An exposed β-strand poses a double problem for a binder: its backbone offers hydrogen bonds that demand exact alignment, while the side chains around it mix hydrocarbon with charge. The target here, a bacterial calcineurin-like phosphoesterase domain-containing protein, presented such a site from R162 to H166, bordered by loops and neighboring strands. All structures and changes in binding described here were computed rather than measured.

Target sequence: MNKIRRLGLIGDIHGDDALLEQALRLLSERGVERIAATGDIVDGPGSIDRCCELLAAHRVLAVRGNHDRWLLEGVLRDLPHATLASALTPTAKDFIAGLPPTLELDTPRGRLLLCHGLGPHDTKKVNPDDSGYALESNFELQELLCSSRGYRWILNGHSHRRMVRHFPEGTTIVNAGTLGPDEHSGGCLELDFETGVARLFEFTPTGRLDSAPSEIPLLG

Starting binder, a 64-residue minibinder: MSERDREREFIAAGYRLLVKKGWVYLYDREGRQLLAAKMTPEEQEEFIRKFLEKYERLEERERR

Predicted complex (target, then binder):
């Protein structure tokens, strides 16, 4: 498949293997061509081994987040549910070690960059409400917006702030947010690049992923 | 209609801000979407305040 028309998108996972399984099943039932994930698989209360197994079994296009990189580098994270590398199976360690920092895909509307933060900079971000000088001084963002690669789409995570933001340079940034529920997001997405629609799968009042999506425009 | 289904809309200088079901939508003068973002209630109020401050000031200047 040369160009992807409908893509499932999963944001920061942080060990939530139960919700990851639900999201993967839902997106597969939707018939998306591929599923992408923005990284940060580790550092959460669920099973990291199971998350890696699920991602591999579904052939998810996943990138490395800053938490995944820190785990690989042996950086201690002072977090309630910091993943211990010594507690992972060899298979899970190899899966995480094999994650690229970025991936490029083609869509009918242009080139897509999958990353965690801003391109290879997995701790950098742009927020929905950043404006004026905050945007102008954001070197990593400006580099991407003005890149000779000509990205039509940038899909990222890290900030945990779900958004679709259109920049005058012609790039649209979709931040997937988190898989697990928090104050800014939760659930997963289906991006339809052909029709220009993002379908958002959030939670029912009982905490299950809701198979009835809400829709927002992908095209400005 | 429940309170969480209630929409709020603000218009200034031809720009439009819509707040709906925890999302903010910002539209330019041509009706093109600039932003759709999930925001907390506190962030929504701050975004609304900044929107009004910026575009009501622009609207007043353009009337002169």
């Amino acid at each position: 498949m040369n160009k992807i028309r409908r893509l499932g998108l999963i944001g920061d996972i942080h060990g939530d293997d139960a919700l990851l399984e639900q999201a993967l099943r839902l997106l597969s039932e939707r018939g998306v061509e591929r599923i992408a994930a923005t990284g940060d698989i580790v550092d959460g209360p669920g099973s990291i081994d199971r998350c890696c197994e699920l991602l591999a079994a579904h052939r998810v296009l996943a990138v490395r987040g800053n938490h995944d990189r820190w785990l690989l580098e042996g950086v201690l994270r002072d977090l309630p549910h910091a993943t211990l590398a010594s507690a992972l199976t060899p298979t899970a360690k190899d899966f995480i070690a094999g994650l690229p920092p970025t991936l490029e895909l083609d869509t009918p509307r242009g080139r897509l960059l999958l990353c965690h933060g801003l391109g290879p900079h997995d701790t950098k971000k742009v927020n929905p409400d950043d404006s004026g000088y905050a945007l102008e001084s954001n070197f990593e963002l400006q580099e991407l917006l003005c890149s000779s690669r000509g990205y039509r789409w940038i899909l990222n995570g890290h900030s945990h702030r779900r958004m679709v933001r259109h920049f005058p340079e012609g790039t649209t940034i979709v931040n997937a947010g988190t898989l697990g529920p928090d104050e800014h997001s939760g659930g997963c997405l289906e991006l339809d690049f052909e029709t220009g629609v993002a379908r958002l799968f959030e939670f029912t009042p009982t905490g299950r992923l809701d198979s009835a999506p809400s829709e927002i425009p992908l095209l400005g | 209609m429940s309170e969480r289904d209630r929409e709020r809309e603000f218009i200034a200088a031809g720009y439009r801000l819509l707040v709906k079901k925890g999302w903010v939508y910002l539209y330019d003068r041509e009706g093109r979407q600039l932003l759709a973002a999930k925001m907390t209630p506190e962030e929504q109020e701050e975004f609304i305040r900044k929107f009004l401050e910026k575009y009501e000031r622009l609207e007043e200047r353009e009337r002169r």

The binder laid its fourth strand alongside the site, with L34, A36 and K38 making backbone hydrogen bonds to target H166, V164 and R162. Its third strand and helix supplied flanking contacts. Each variant was made from, and compared with, the best design so far, called the parent.

The first variant was L35D/K38T/T40K. Binder L35 had rested on target P128 and R165, K38 had formed a salt bridge with E202, and T40 had touched E183 and H184. After these changes, the binder was predicted to hold the target far more loosely than the parent did. No reliable complex emerged. Placing a carboxylate against proline and removing the salt bridge may both have contributed.

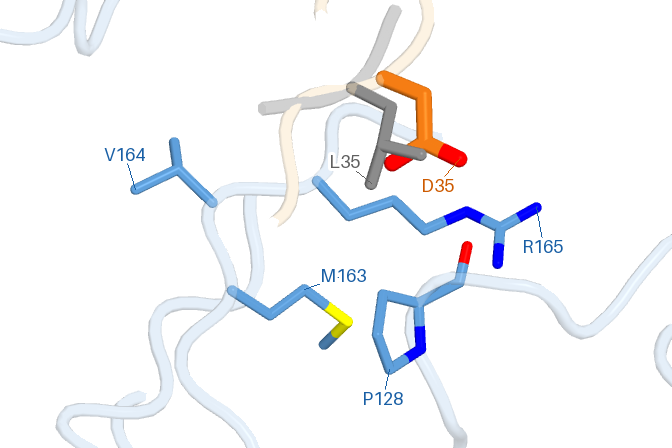
L35D near target P128, M163, V164 and R165, with the old side chain in gray, the new one in orange and target residues in blue. These views use one predicted model apiece and draw its polar contacts as dashes; a bond that most other predictions lack is treated as absent in the text.

W23K/L34R/K38Q replaced the tryptophan lying against target R162, L200 and I216, along with two of the strand-pairing residues. It rendered the modelled binder much less sticky, with no dependable placement on the target. Lysine probably substituted poorly for a broad ring, particularly beside an arginine, although that change was not tested alone.

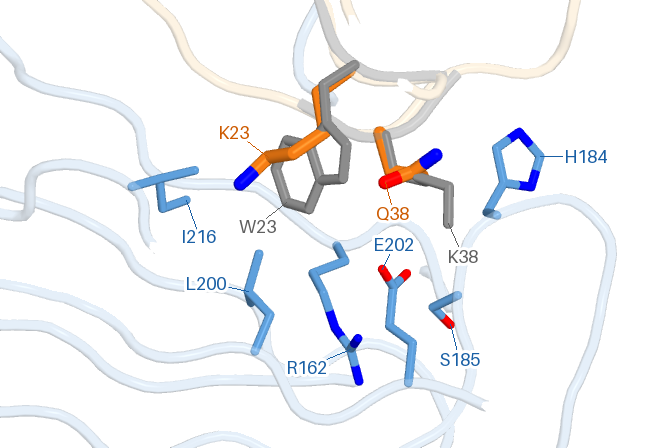
K38Q and W23K, laid onto the parent's pose, near target R162, H184, S185, L200, E202 and I216.

L35F/A37S altered two binder side chains that shared target P128, with A37 also touching M163. This sequence was predicted to bind far more loosely. F35 reached target D129 and S37 hydrogen-bonded to the backbone of R162, but binder Q33 lost its bond to P217. The contacts did not clearly explain so large a loss.

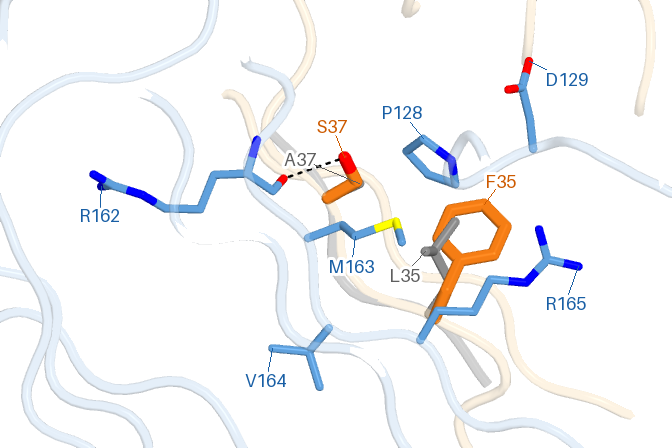
L35F and A37S near target P128, D129 and R162 through R165.

A36L/F47W enlarged the strand alanine paired with target V164 and the helix phenylalanine resting on D129. The predicted hold became much weaker. L36 kept its backbone bond and pressed against target V164, I216 and P217, while W47 reached P128. Binder Y25, R32 and Q33 lost earlier contacts as Q33 found new ones, suggesting that the added bulk displaced its neighbors.

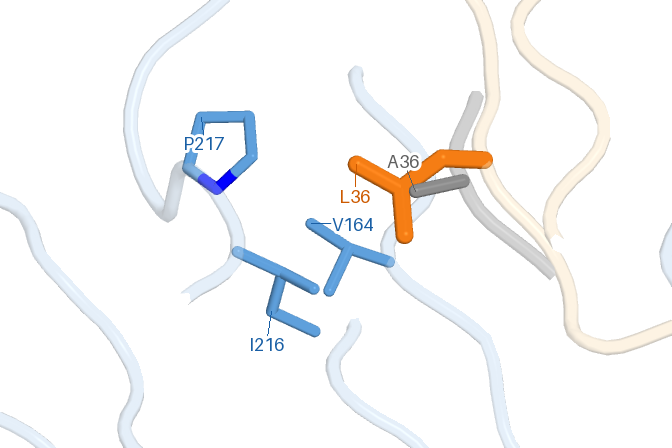
A36L near target V164, I216 and P217.

L35Y/K38L/F47I changed the binder residues facing target P128, E202 and D129, respectively. It left the modelled binder about as sticky as the parent. Y35 extended to D129, I47 still touched it, and L38 lay against R162. The salt bridge to E202 disappeared, but binder K50 formed one with D129, so gains may have offset losses. Position 35 could evidently accommodate a ring.

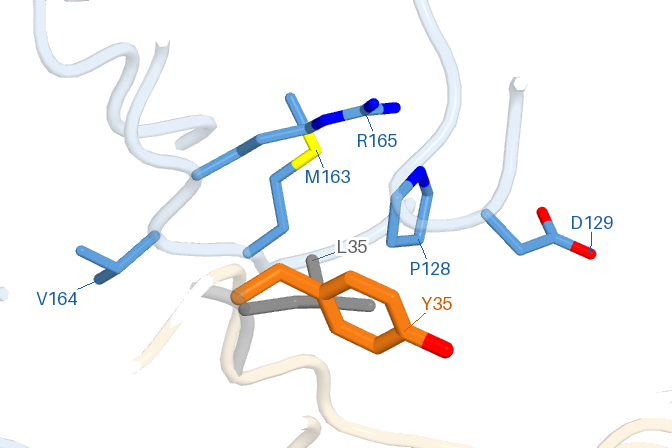
L35Y near target P128, D129, M163, V164 and R165.

Q33L/T40L replaced two polar loop residues: Q33, which hydrogen-bonded to the backbone of target P217, and T40, beside E183 and H184. The sequence bound with essentially unchanged computed tightness. L33 lay against H166 and P217, and L40 kept the threonine's partners. Nonpolar contact may have compensated for the missing hydrogen bond.

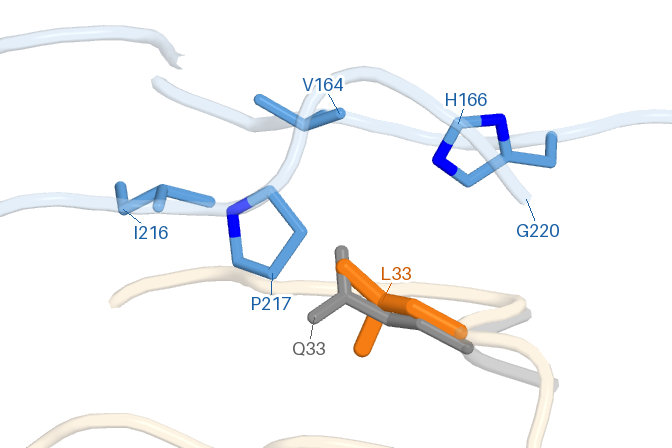
Q33L near target V164, H166, I216, P217 and G220.

Y25K/L35R put positive charges where the binder had touched target I216, P128 and R165. Afterward, the binder was expected to hold far more loosely, and its position could not be established. Both changes brought charge to nonpolar contacts, and R35 may also have been repelled by target R165.

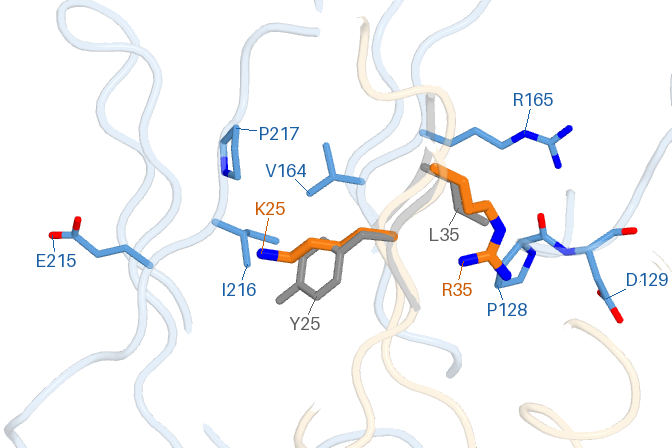
L35R and Y25K, laid onto the parent's pose, near target P128, D129, V164, R165 and E215 through P217.

R32Q/A36L changed the binder's loop contact with target G220 and again enlarged the alanine opposite V164. The pair made the modelled binder much less sticky. Q32 still met G220 and L36 reached I216, but binder Y25 left I216 and Q33 left P217. The recurrence pointed to crowding at position 36.

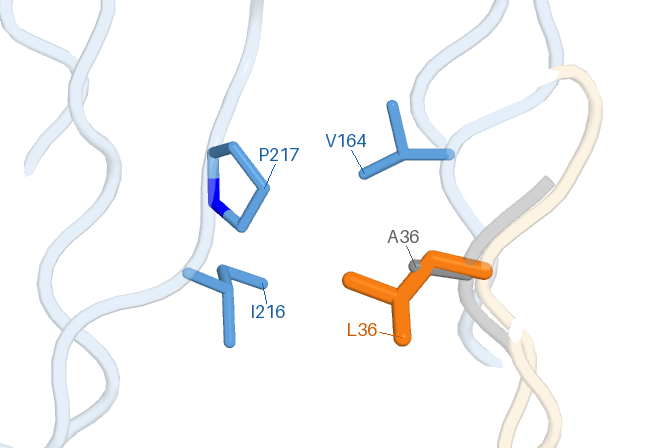
A36L near target V164, I216 and P217.

L35Y/A36I altered adjacent strand residues, one facing target P128 and R165, the other paired with V164. The sequence was predicted to bind far more loosely. Y35 made its earlier contacts, while I36 met P217 and binder Y25, R32 and Q33 again lost interactions. Because tyrosine had been tolerated before, isoleucine was the likelier cause.

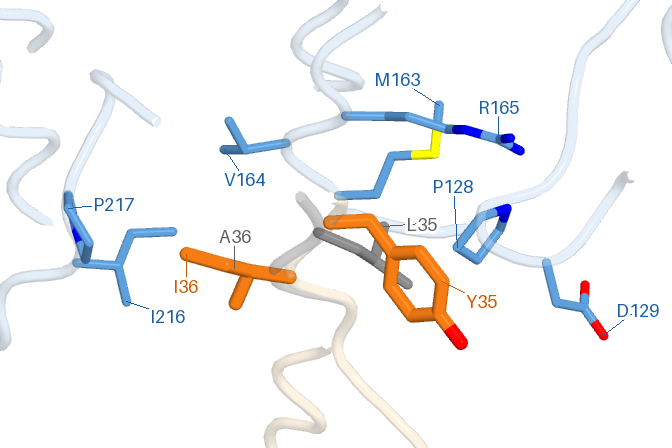
L35Y and A36I near target P128, D129, M163, V164, R165, I216 and P217.

R32K/A36F/E43G changed the residues at target G220 and V164 and removed a helix glutamate that formed a salt bridge with R161 and a hydrogen bond with H184. The predicted hold was much looser, and no credible arrangement was found. A ring at 36 may have obstructed strand pairing, while glycine sacrificed the polar contacts and could have weakened the helix.

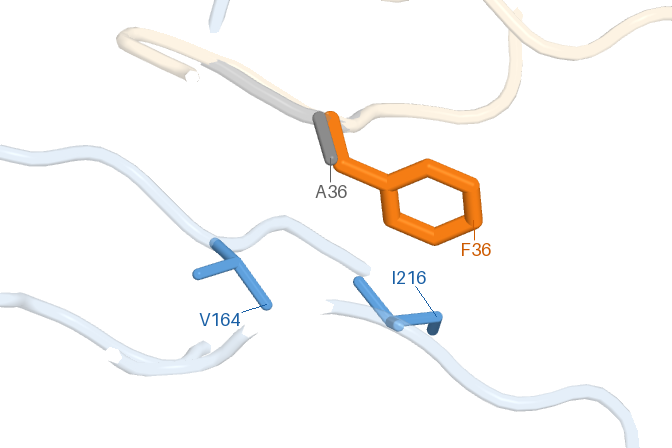
A36F near target V164 and I216.

L34K/F47E introduced charges at binder residues that had contacted target H166 and D129. It made the modelled binder neither appreciably more nor less sticky. K34 retained the backbone bond to H166, which presumably asked little of the side chain. E47 sat near the like charge of D129, a cost that was either small or offset, perhaps by a new contact between binder M39 and target P128.

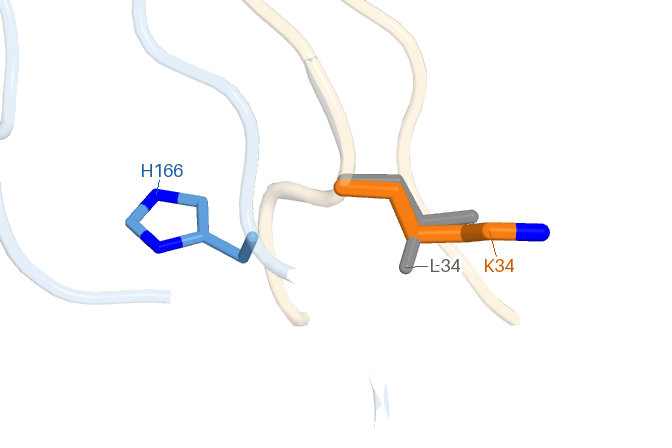
L34K beside target H166.

L26E/Q33M changed a third-strand leucine with no persistent target contact and the glutamine bonded to target P217. This sequence was predicted to bind more tightly and became the parent. M33 gave up the hydrogen bond but lay across V164, H166 and P217. Its flexible, nonpolar chain reached V164, which leucine had not, plausibly explaining the gain. E26 made no lasting contact, though an indirect contribution remained possible.

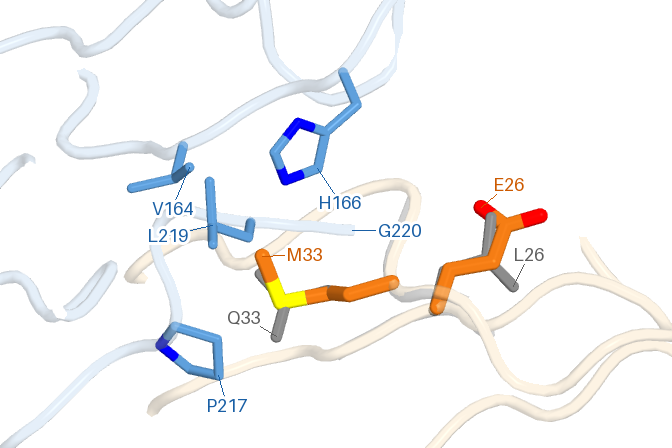
Q33M and L26E, with target V164, H166, P217, L219 and G220.

L35A/E43L/K50Y came next. In the new parent, L35 touched target P128, M163 and R165, while E43 and K50 formed salt bridges with R161 and D129. After the changes, the computed hold was far looser. A35 retained only R165, L43 lay against E183, and Y50 touched D129 and hydrogen-bonded to S131. These contacts apparently could not replace the lost packing and charge pairs.

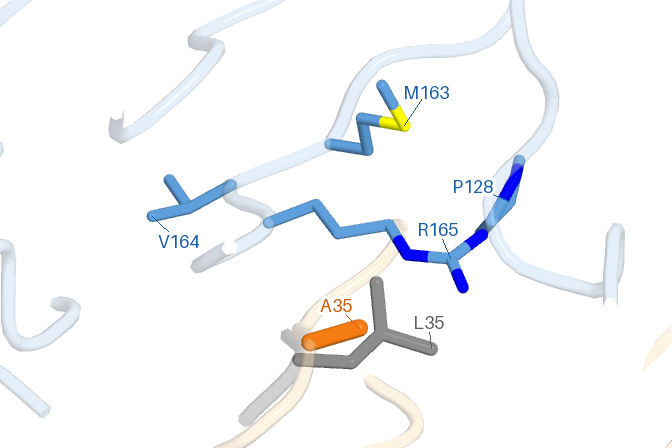
L35A near target P128, M163, V164 and R165.

L35V/A36Y/E43S shortened the side chains facing target M163 and R161 and enlarged the alanine opposite V164. It rendered the modelled binder much less sticky. V35 lost M163, S43 only grazed R161 and E183, and Y36 met I216 and P217 as binder M33 lost P217. Crowding and the missing salt bridge were both plausible causes.

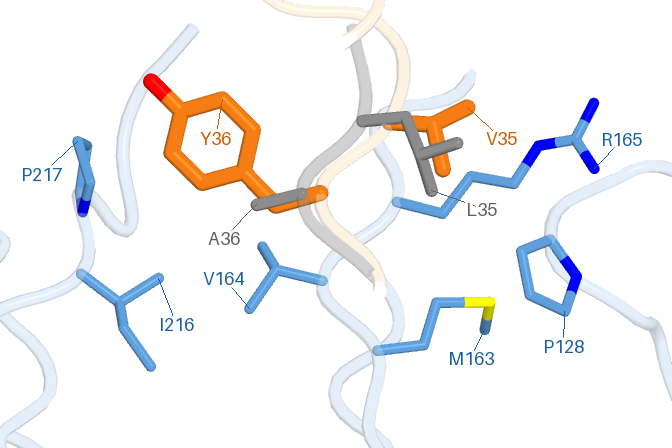
A36Y and L35V near target P128, M163, V164, R165, I216 and P217.

L35V/A36L altered the same strand positions, facing target M163 and V164, while keeping E43. This sequence, too, was predicted to bind far more loosely. V35 again lost M163, and L36 contacted I216 while binder W23 lost it. The larger residue at 36 seemed to compete for surface the binder already covered.

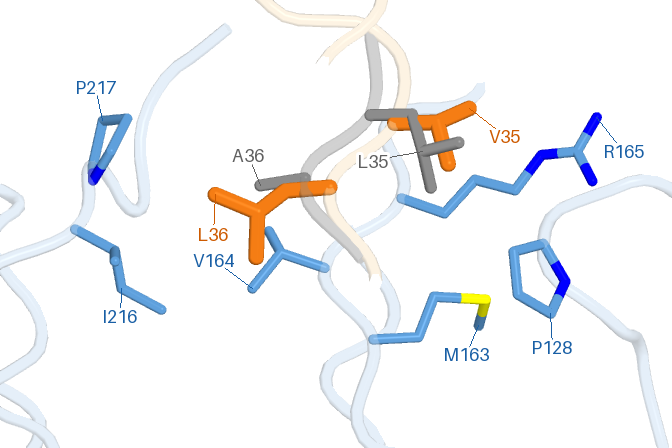
A36L and L35V near target P128, M163, V164, R165, I216 and P217.

R32A/E43P/F47W changed the binder's contacts with target G220, with R161 and H184, and with D129. The predicted hold was looser than the parent's. A32 scarcely reached G220, P43 made no steady contact, and binder A37 lost M163, although W47 added P128. Proline removed the glutamate's polar interactions and may have distorted the helix.

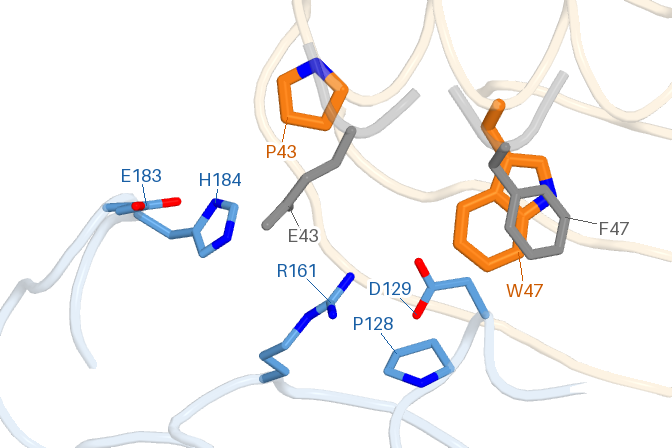
F47W and E43P near target P128, D129, R161, E183 and H184.

E3P/K38Q/F47Y changed a loop residue with no steady target contact, the lysine paired with target E202, and the ring on D129. It made the modelled binder stickier, and the variant became the parent. Q38 kept the backbone bond to R162 and added hydrogen bonds to R162, S185 and E202. An amide both donates and accepts such bonds, which probably suited these mixed charges. Y47 stayed on D129 and P3 remained uninvolved, but neither could be excluded as a contributor. Glutamine's earlier poor showing likely reflected the accompanying W23K or L34R.

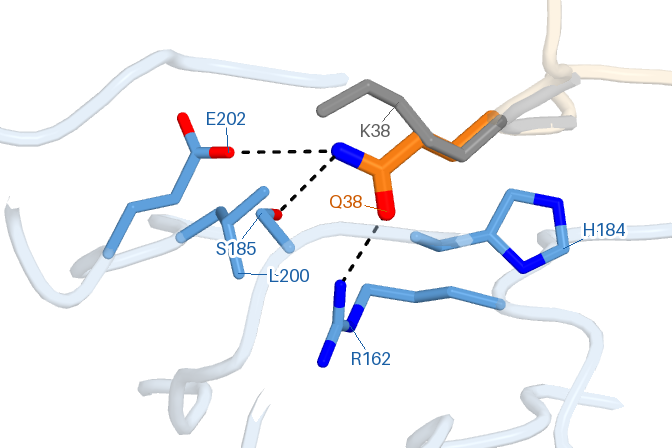
K38Q near target R162, H184, S185, L200 and E202.

Y25F/L35V/E59A changed a tyrosine that now only brushed target I216 and P217, the leucine on P128, M163 and R165, and a helix residue without steady contact. The sequence bound with about the same predicted tightness as the parent. F25 remained marginal, A59 made no steady contact, and V35 lost M163 while binder M39 and Y47 gained P128. Valine's tolerance here further implicated position 36 in the earlier losses with L35V.

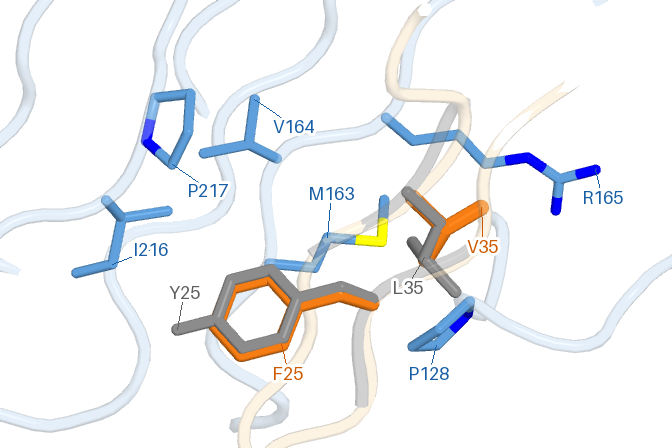
L35V and Y25F near target P128, M163, V164, R165, I216 and P217.

The best design therefore carried E3P/L26E/Q33M/K38Q/F47Y. It was predicted to bind more tightly than the starting binder, with a confidently modelled interface.

Final sequence: MSPRDREREFIAAGYRLLVKKGWVYEYDREGRMLLAAQMTPEEQEEYIRKFLEKYERLEERERR

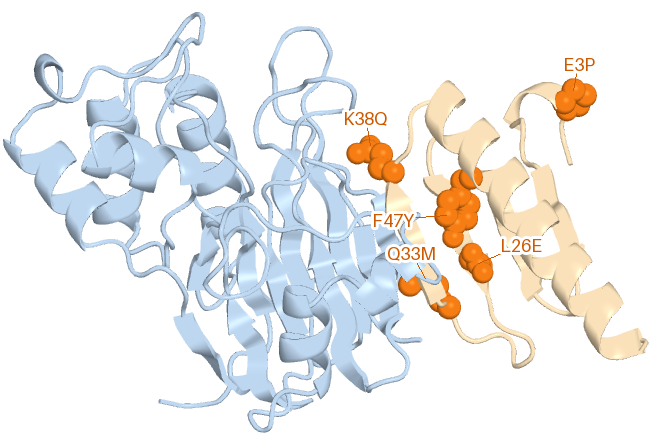
The final complex, with the target in pale blue, the binder in pale orange and side chains differing from the start as orange spheres.

The predictions favored a binder that paired its backbone at 34, 36 and 38 with target H166, V164 and R162 and kept alanine at 36. Every variant enlarging that alanine fared far worse, despite often adding contacts. Position 35 suited an uncharged side chain large enough to reach target P128, with leucine retained and tyrosine or valine tolerated in some combinations. The best design also kept alanine at 37 and tryptophan at 23, the latter covering target R162, L200 and I216.

Around this core, the predictions favored flexible, nonpolar methionine at 33 against target V164, H166 and P217, and hydrogen-bonding glutamine at 38 among R162, S185 and E202. They supported keeping binder E43 opposite target R161 and K50 opposite D129, while positions 34, 40 and 47 allowed more variety. Since changes always came in groups, these preferences were inferences, and the features to avoid were bulk at 36, charge at 35, and loss of the ring at 23 or the carboxylate at 43.